The target is an HPt domain-containing protein from Vibrio.

Target sequence: MVGEENVNEMLCGYRKSLLEALNKLSNAFCGNQVEVIHHISHTMKSSSRFVGADVLAFEFQKLEAATDNLTNVTQDTEFSISSINDQSKLLLDEINQYMNK

Starting minibinder sequence: SNSEPASEYFKSDDPTEYLLNIMKKAFDYPEDGFLEKIEEEYSEEELKELAKKALNNPKKFKLITDFILNGGNDIEEFKEIAKEILN

Co-folded model of the target and the binder:
């Protein structure tokens, strides 16, 4: 029977994926790796929807769309990643509070 | 975000329906049609059974959640995981 421990393990996996994604987005932006940004956004959109993080999922969806067929990062790319960082900090706090009870 | 994702599994009147709904939400990639591919291969009843078995077995739960968390979008990989969960 799946219980709270198993859901907490899944949330821990999501937390790790989100932290890695934020770091990879920063590196990909600095390296002008638009295809990497697009791929990360696609993956994190799906996982964020799964954990019920709809606001963050929408932010990743916007970044995914903005980087489709884009050849170079732009100021809008930077603003989108900054917004994702801000929203991710809020979500990470919620996850940590839930798991550390 | 005001989301409390983990608490919904324990507070839901129908945990199987809840898991099925968030799986479909996670797989809904309009650009890939991945959810459509899944629905072509599996009936609603089969997907409910998959969710039910995943909720009753921690190892099966981990198989499907790892697939989703890694951005899984390959129908053949999903079918292999589904076969193991449904077995």
């Amino acid at each position: 029977m799946v219980g709270e421990e198993n859901v907490n393990e899944m949330l821990c996996g999501y937390r790790k994926s989100l932290l890695e994604a934020l770091n990879k987005l920063s590196n990909a932006f600095c390296g002008n790796q638009v295809e990497v940004i697009h791929h990360i956004s696609h993956t994190m959109k799906s996982s964020s929807r799964f954990v019920g993080a709809d606001v963050l999922a929408f932010e990743f969806q916007k970044l995914e769309a903005a980087t489709d067929n884009l050849t170079n990062v732009t100021q809008d790319t930077e603003f989108s990643i900054s917004s994702i960082n801000d929203q991710s900090k809020l979500l990470l706090d919620e996850i940590n509070q839930y798991m550390n009870k | 975000s005001n989301s409390e994702p983990a608490s919904e599994y324990f507070k839901s009147d129908d945990p199987t329906e809840y898991l099925l709904n968030i799986m479909k939400k996670a797989f809904d990639y309009p650009e890939d049609g991945f959810l459509e591919k899944i629905e072509e291969e599996y009936s609603e009843e089969e997907l409910k059974e998959l969710a039910k078995k995943a909720l009753n077995n921690p190892k099966k739960f981990k198989l499907i959640t790892d697939f989703i968390l890694n951005g899984g979008n390959d129908i053949e990989e999903f079918k292999e995981i589904a076969k193991e969960i449904l077995n």

All structures and outcomes here come from computed predictions, not from measurements.

## Step 1: S3Q and A6P

Together, S3Q and A6P leave the design an equally good binder by prediction. In the binder's N-terminal loop, Ser3 hydrogen-bonds to the backbone of target Gly52, whereas Gln3 rests against target Ala53 and Leu91. In helix 1, Pro6 meets target Leu11 as alanine does, but neighbouring Pro5 loses that contact. The starting design remains the parent.

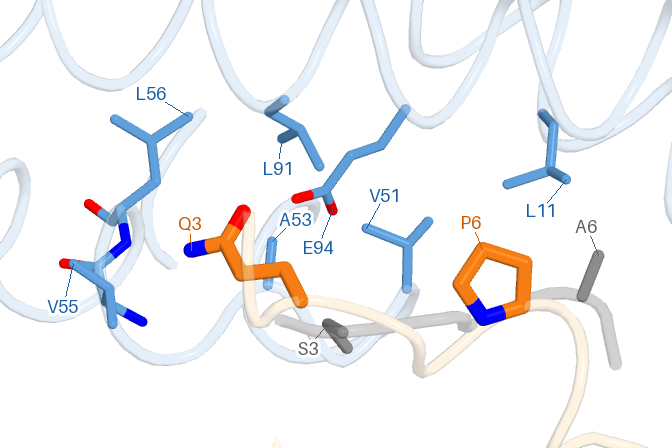
A6P and S3Q are shown near target Leu11, Ala53 and Leu91, with old side chains gray, new ones orange and target residues blue. These views use one predicted model apiece and draw its polar contacts as dashes; the text goes by what most predictions agree on, which may be fewer bonds.

## Step 2: E4K

For this binder, E4K is predicted to be binding-neutral. Loop residue Glu4 has no stable target contact, and Lys4 only grazes target Val51, which may explain why charge reversal is tolerated. Binder Ser3 loses its hydrogen bond to target Gly52 at no evident cost. The mutation is not kept.

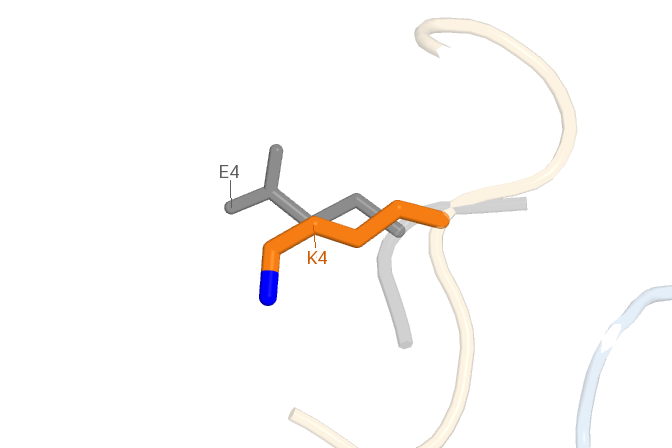
E4K is shown with no target residue near enough to draw.

## Step 3: L19F and I68L

Should L19F and I68L be adopted, the target is expected to be held about equally tightly. Positions 19 and 68, in binder helices 2 and 5, touch target Phe50 before and after, so its ring appears to accept different hydrophobic partners. Binder Phe10 loses contact with target Gly3 and Glu4, and binder Pro58 with target Met1. The parent stands.

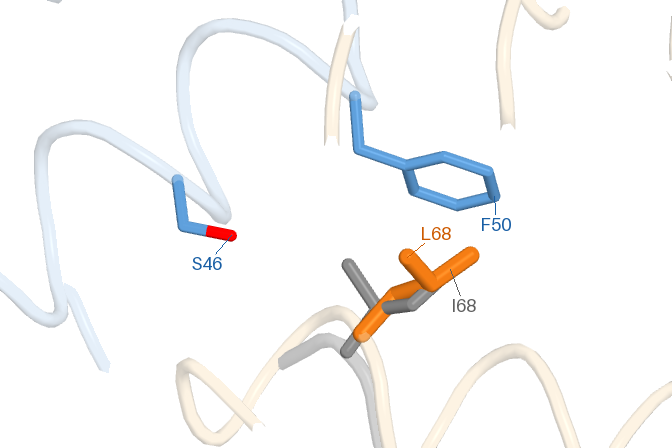
I68L is shown beside target Ser46 and Phe50.

## Step 4: L69M

Predicted affinity for the L69M variant stays about the same. In helix 5, Leu69 lies against target Tyr14 and Ser47, while the more flexible methionine reaches Met10, Ser47 and Phe50. A backbone hydrogen bond to target Ser46 passes from binder Ala26 to Ile68, and binder Lys62 loses its salt bridge to target Glu9. These changes seem to balance, and Leu69 stays.

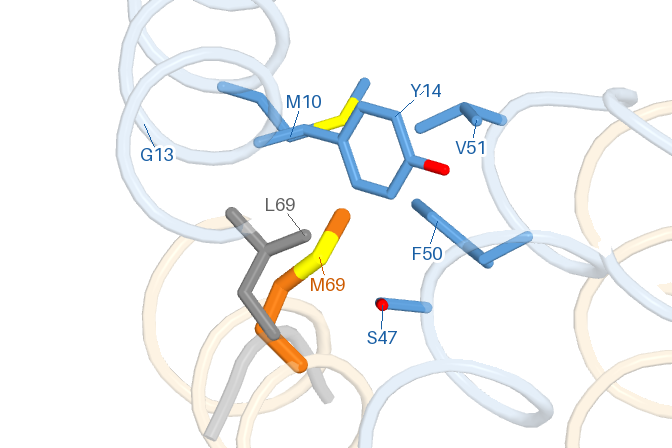
L69M is shown among target Met10, Tyr14, Ser47 and Phe50.

## Step 5: I22Q

I22Q makes the design a far stronger predicted binder. Ile22, in helix 2, offers only nonpolar contact with target Phe50. Glutamine keeps that contact and adds hydrogen bonds to the backbone of target Arg49 and Phe50, probably satisfying polar groups that isoleucine cannot. Binder Lys25 also gains a backbone hydrogen bond to Arg49, while binder Tyr29 loses contact with target Lys45. This variant becomes the parent.

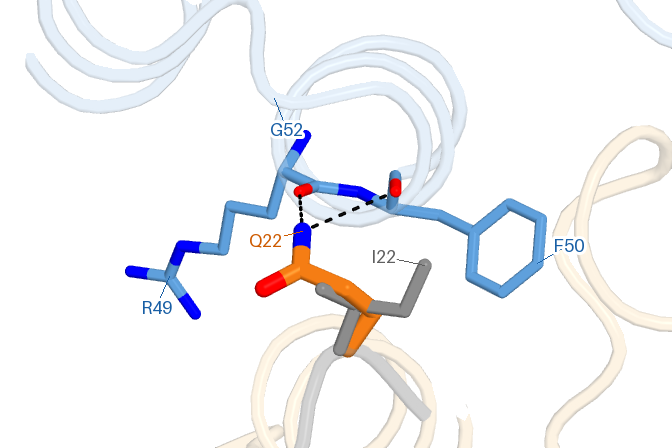
I22Q is shown with target Arg49, Phe50 and Gly52.

## Step 6: S3N and A26M

In the new parent, S3N with A26M is predicted to hinder binding severely. Beforehand, binder Ser3 touches target Gly52, and Ala26 in helix 2 sits against target Phe50 with a backbone hydrogen bond to target Ser46. The variant cannot be placed reliably on the target, so its contacts are unknown. Methionine may be too large for the alanine's site, but neither mutation is tested alone. Both are dropped.

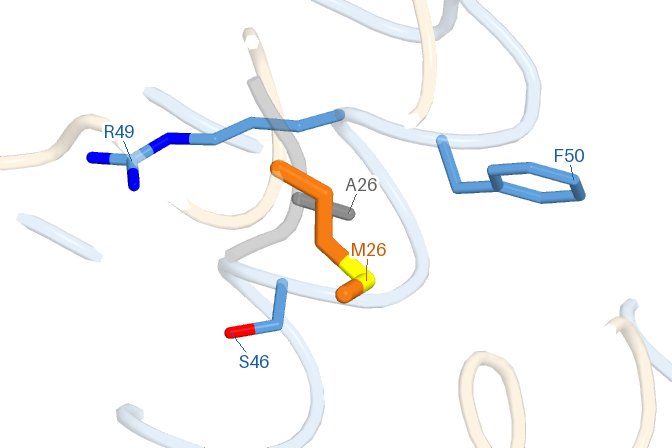
A26M is shown beside target Ser46, Arg49 and Phe50.

## Step 7: N2Q

With N2Q, the binder is expected to hold the target about as tightly as before. Loop residue Asn2 skims the target around Ala53, Leu91 and Glu94, and the longer glutamine settles against Ala53 and Leu91. Such contact may count for little so near the chain end. The parent is unchanged.

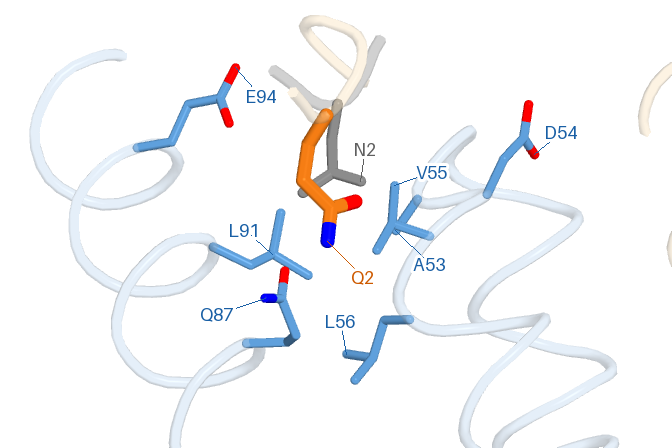
N2Q is shown near target Ala53, Leu91 and Glu94.

## Step 8: A54W

Predicted affinity for the A54W variant goes down. Ala54, in helix 4, lightly brushes target Val2, and tryptophan finds no lasting target contact. Binder Phe61 and Leu69 gain contacts with target Met10 and Ser47, respectively, but binder Phe10 leaves target Gly3. Hydrogen bonds from binder Glu31 to target His42 and from binder Asn56 to target Met1 also disappear. The bulky ring may disturb the interface indirectly, and Ala54 is retained.

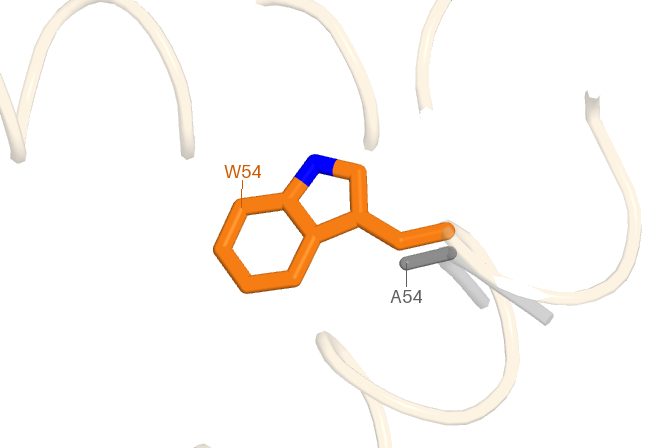
A54W is shown with no target residue within drawing range.

## Step 9: Q22T

Q22T leaves the design a weaker binder by prediction. Threonine still touches target Phe50 but lacks glutamine's hydrogen bonds to the backbone of Arg49 and Phe50. Polarity alone thus appears insufficient: the short, branched side chain probably cannot reach as far as the amide. Gln22 stays.

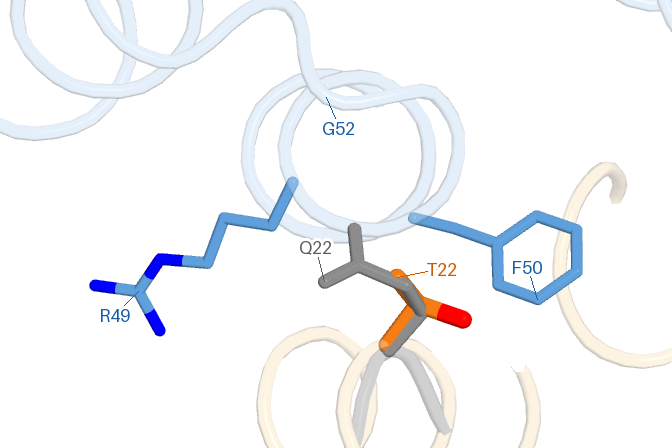
Q22T is shown with target Arg49, Phe50 and Gly52.

## Step 10: S3F and Y29D

For this binder, S3F with Y29D helps predicted binding. Where Ser3 touches only target Gly52, Phe3 nestles among target Leu11, Ala53, Leu91, Glu94, Ile95 and Tyr98, and the backbones of binder Asn2 and Phe3 hydrogen-bond to Glu94. In the loop after helix 2, Tyr29 contacts target His42 and hydrogen-bonds to Ser46. Asp29 instead forms a salt bridge with target Lys45, though close to the like charge of target Glu64.

Elsewhere, binder Glu31 approaches the similarly acidic target Asp68, and binder Lys25, Glu31 and Lys62 lose polar links to target Arg49, His42 and Glu9, respectively. Burying the phenyl ring in a largely hydrophobic patch plausibly outweighs these costs, although the mutations' contributions cannot be separated. Both pass into the new parent.

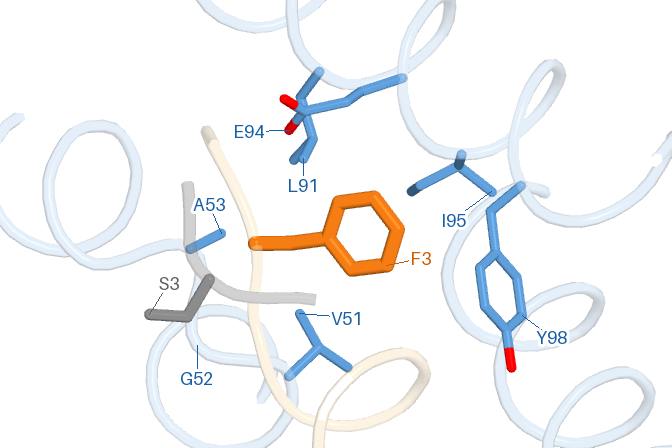
S3F is shown among target Ala53, Leu91, Glu94, Ile95 and Tyr98.

## Step 11: L19A

Should L19A be adopted, the target is expected to be held more weakly. Leu19 in helix 2 lies against target Phe50, whereas alanine makes no consistent target contact. Since phenylalanine is tolerated here in step 3, the position seems to need enough hydrophobic bulk to reach the ring. Leu19 is retained.

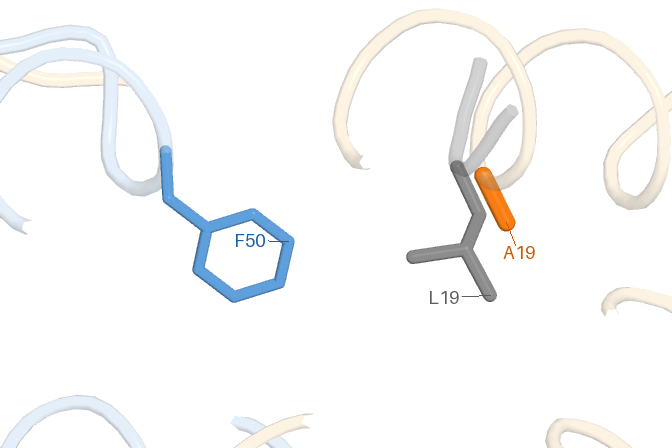
L19A is shown opposite target Phe50.

## Step 12: N2H

Computed affinity for the N2H variant is essentially unchanged. His2 preserves the backbone hydrogen bond that Asn2 makes to target Glu94, adds a side-chain hydrogen bond to it, and leans on target Leu90 and Leu91. The added contacts do not explain the neutral result. The parent keeps Asn2.

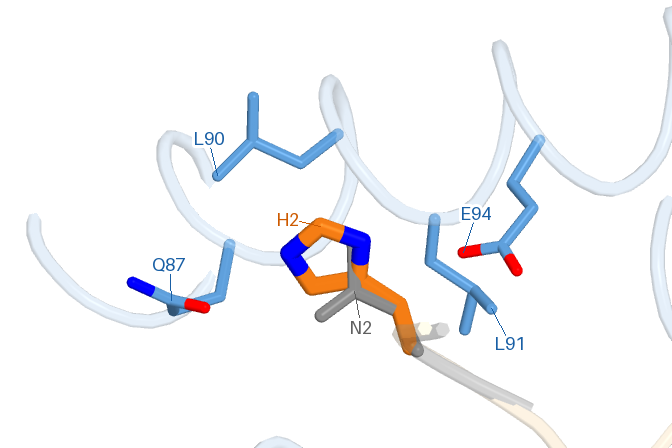
N2H is shown near target Gln87, Leu90, Leu91 and Glu94.

## Step 13: N2P

N2P yields an equally good predicted binder. Proline, which has no backbone NH, loses the hydrogen bond to target Glu94 and only brushes target Gly52, Asp54, Val55 and Glu94. With glutamine and histidine also neutral, binder position 2 appears to contribute little. The parent stands.

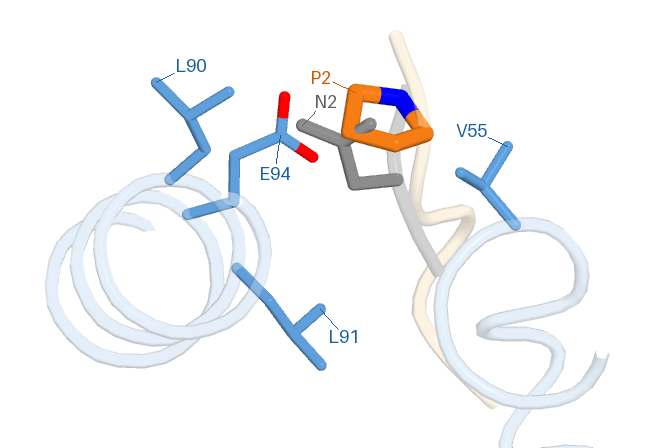
N2P is shown near target Val55, Leu90, Leu91 and Glu94.

## Step 14: P5F

In this parent, P5F is predicted to help binding. Pro5 in helix 1 has no persistent target contact at this stage. Phe5 fits against target Val7, Met10, Phe50 and Val51 and forms a backbone-to-backbone hydrogen bond with Val51. Binder Tyr9 also gains contact with target Val2 and a hydrogen bond to its backbone, while binder Pro58 leaves target Met1 and Val2. The gain probably reflects both the ring covering nonpolar surface and the backbone NH that proline lacks. This variant becomes the parent.

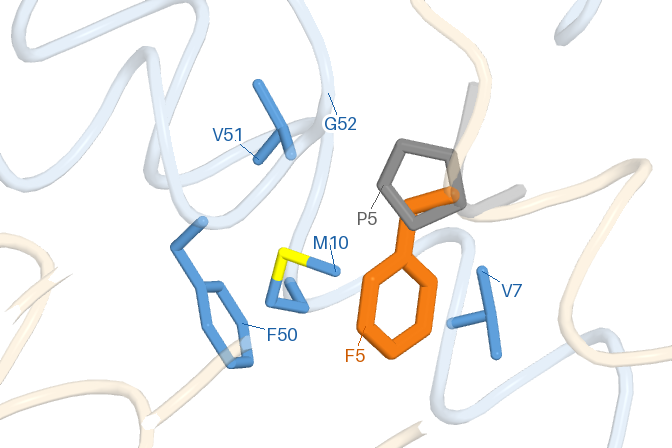
P5F is shown among target Val7, Met10, Phe50 and Val51.

## Step 15: Y9F

With Y9F in place, the modelled hold on the target is about equally tight. Removing the hydroxyl from this helix 1 residue eliminates its hydrogen bond to the backbone of target Val2, but the ring still covers Val2 and Val7. That bond therefore appears dispensable. The parent keeps Tyr9.

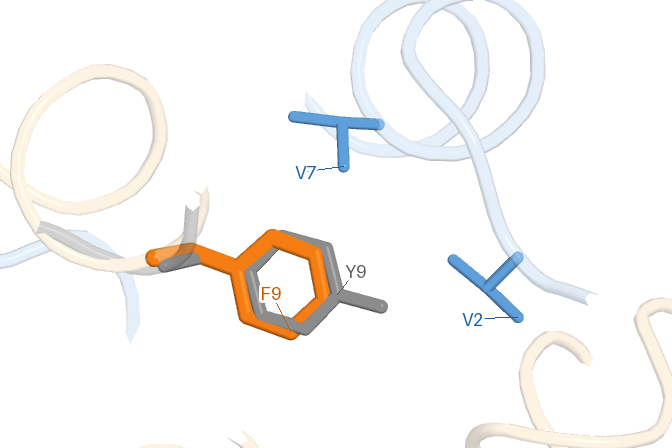
Y9F is shown beside target Val2 and Val7.

## Step 16: N73Q

Predicted affinity for the N73Q variant stays about the same. Loop residue Asn73 scarcely reaches target His42, whereas the longer glutamine rests against it and forms a hydrogen bond. Binder Gly71 loses its backbone hydrogen bond to the same histidine, suggesting an even exchange. The mutation is not kept.

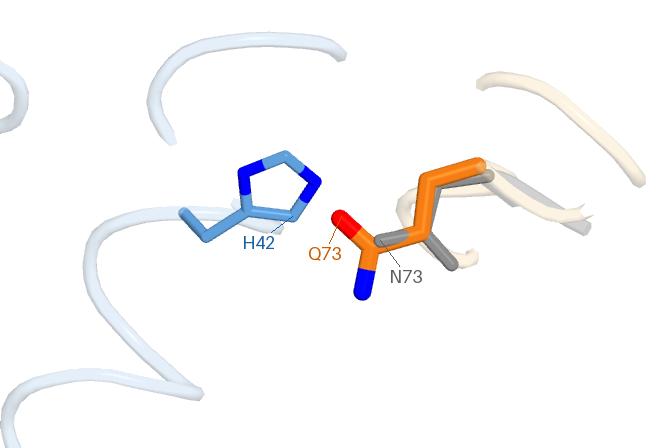
N73Q is shown beside target His42.

## Final design and interface preferences

The best design is the step 14 variant, which carries S3F, P5F, I22Q and Y29D and is predicted to bind far better than the starting design.

Final sequence: SNFEFASEYFKSDDPTEYLLNQMKKAFDDPEDGFLEKIEEEYSEEELKELAKKALNNPKKFKLITDFILNGGNDIEEFKEIAKEILN

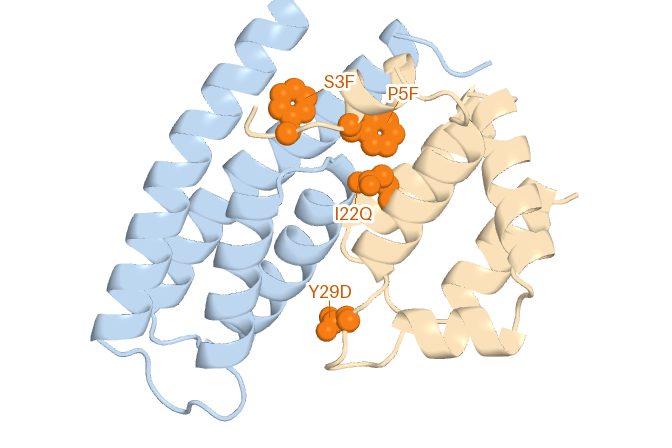
The final complex is shown with the target pale blue, the binder pale orange and side chains that differ from the start as orange spheres.

The predictions favor a binder that surrounds target Phe50 with nonpolar side chains while hydrogen-bonding to the adjacent backbone. Binder Leu19, Ala26, Thr65 and Ile68 line this site, with position 19 needing a sizeable hydrophobic residue. At position 22, glutamine outperforms isoleucine and threonine, apparently by combining reach with polarity.

Near the binder's N-terminus, the predictions favor aromatic rings: Phe5 against target Val7, Met10, Phe50 and Val51, and tyrosine or phenylalanine at position 9. Binder Phe3, beside target Leu91, Ile95 and Tyr98, and binder Asp29, opposite target Lys45, are supported only as a pair. Extra contacts from binder positions 2 and 73 bring no predicted benefit.

The binder changes that the predictions advise against are trimming Leu19 to alanine, losing the amide at position 22, placing tryptophan at position 54, and combining Met26 with Asn3.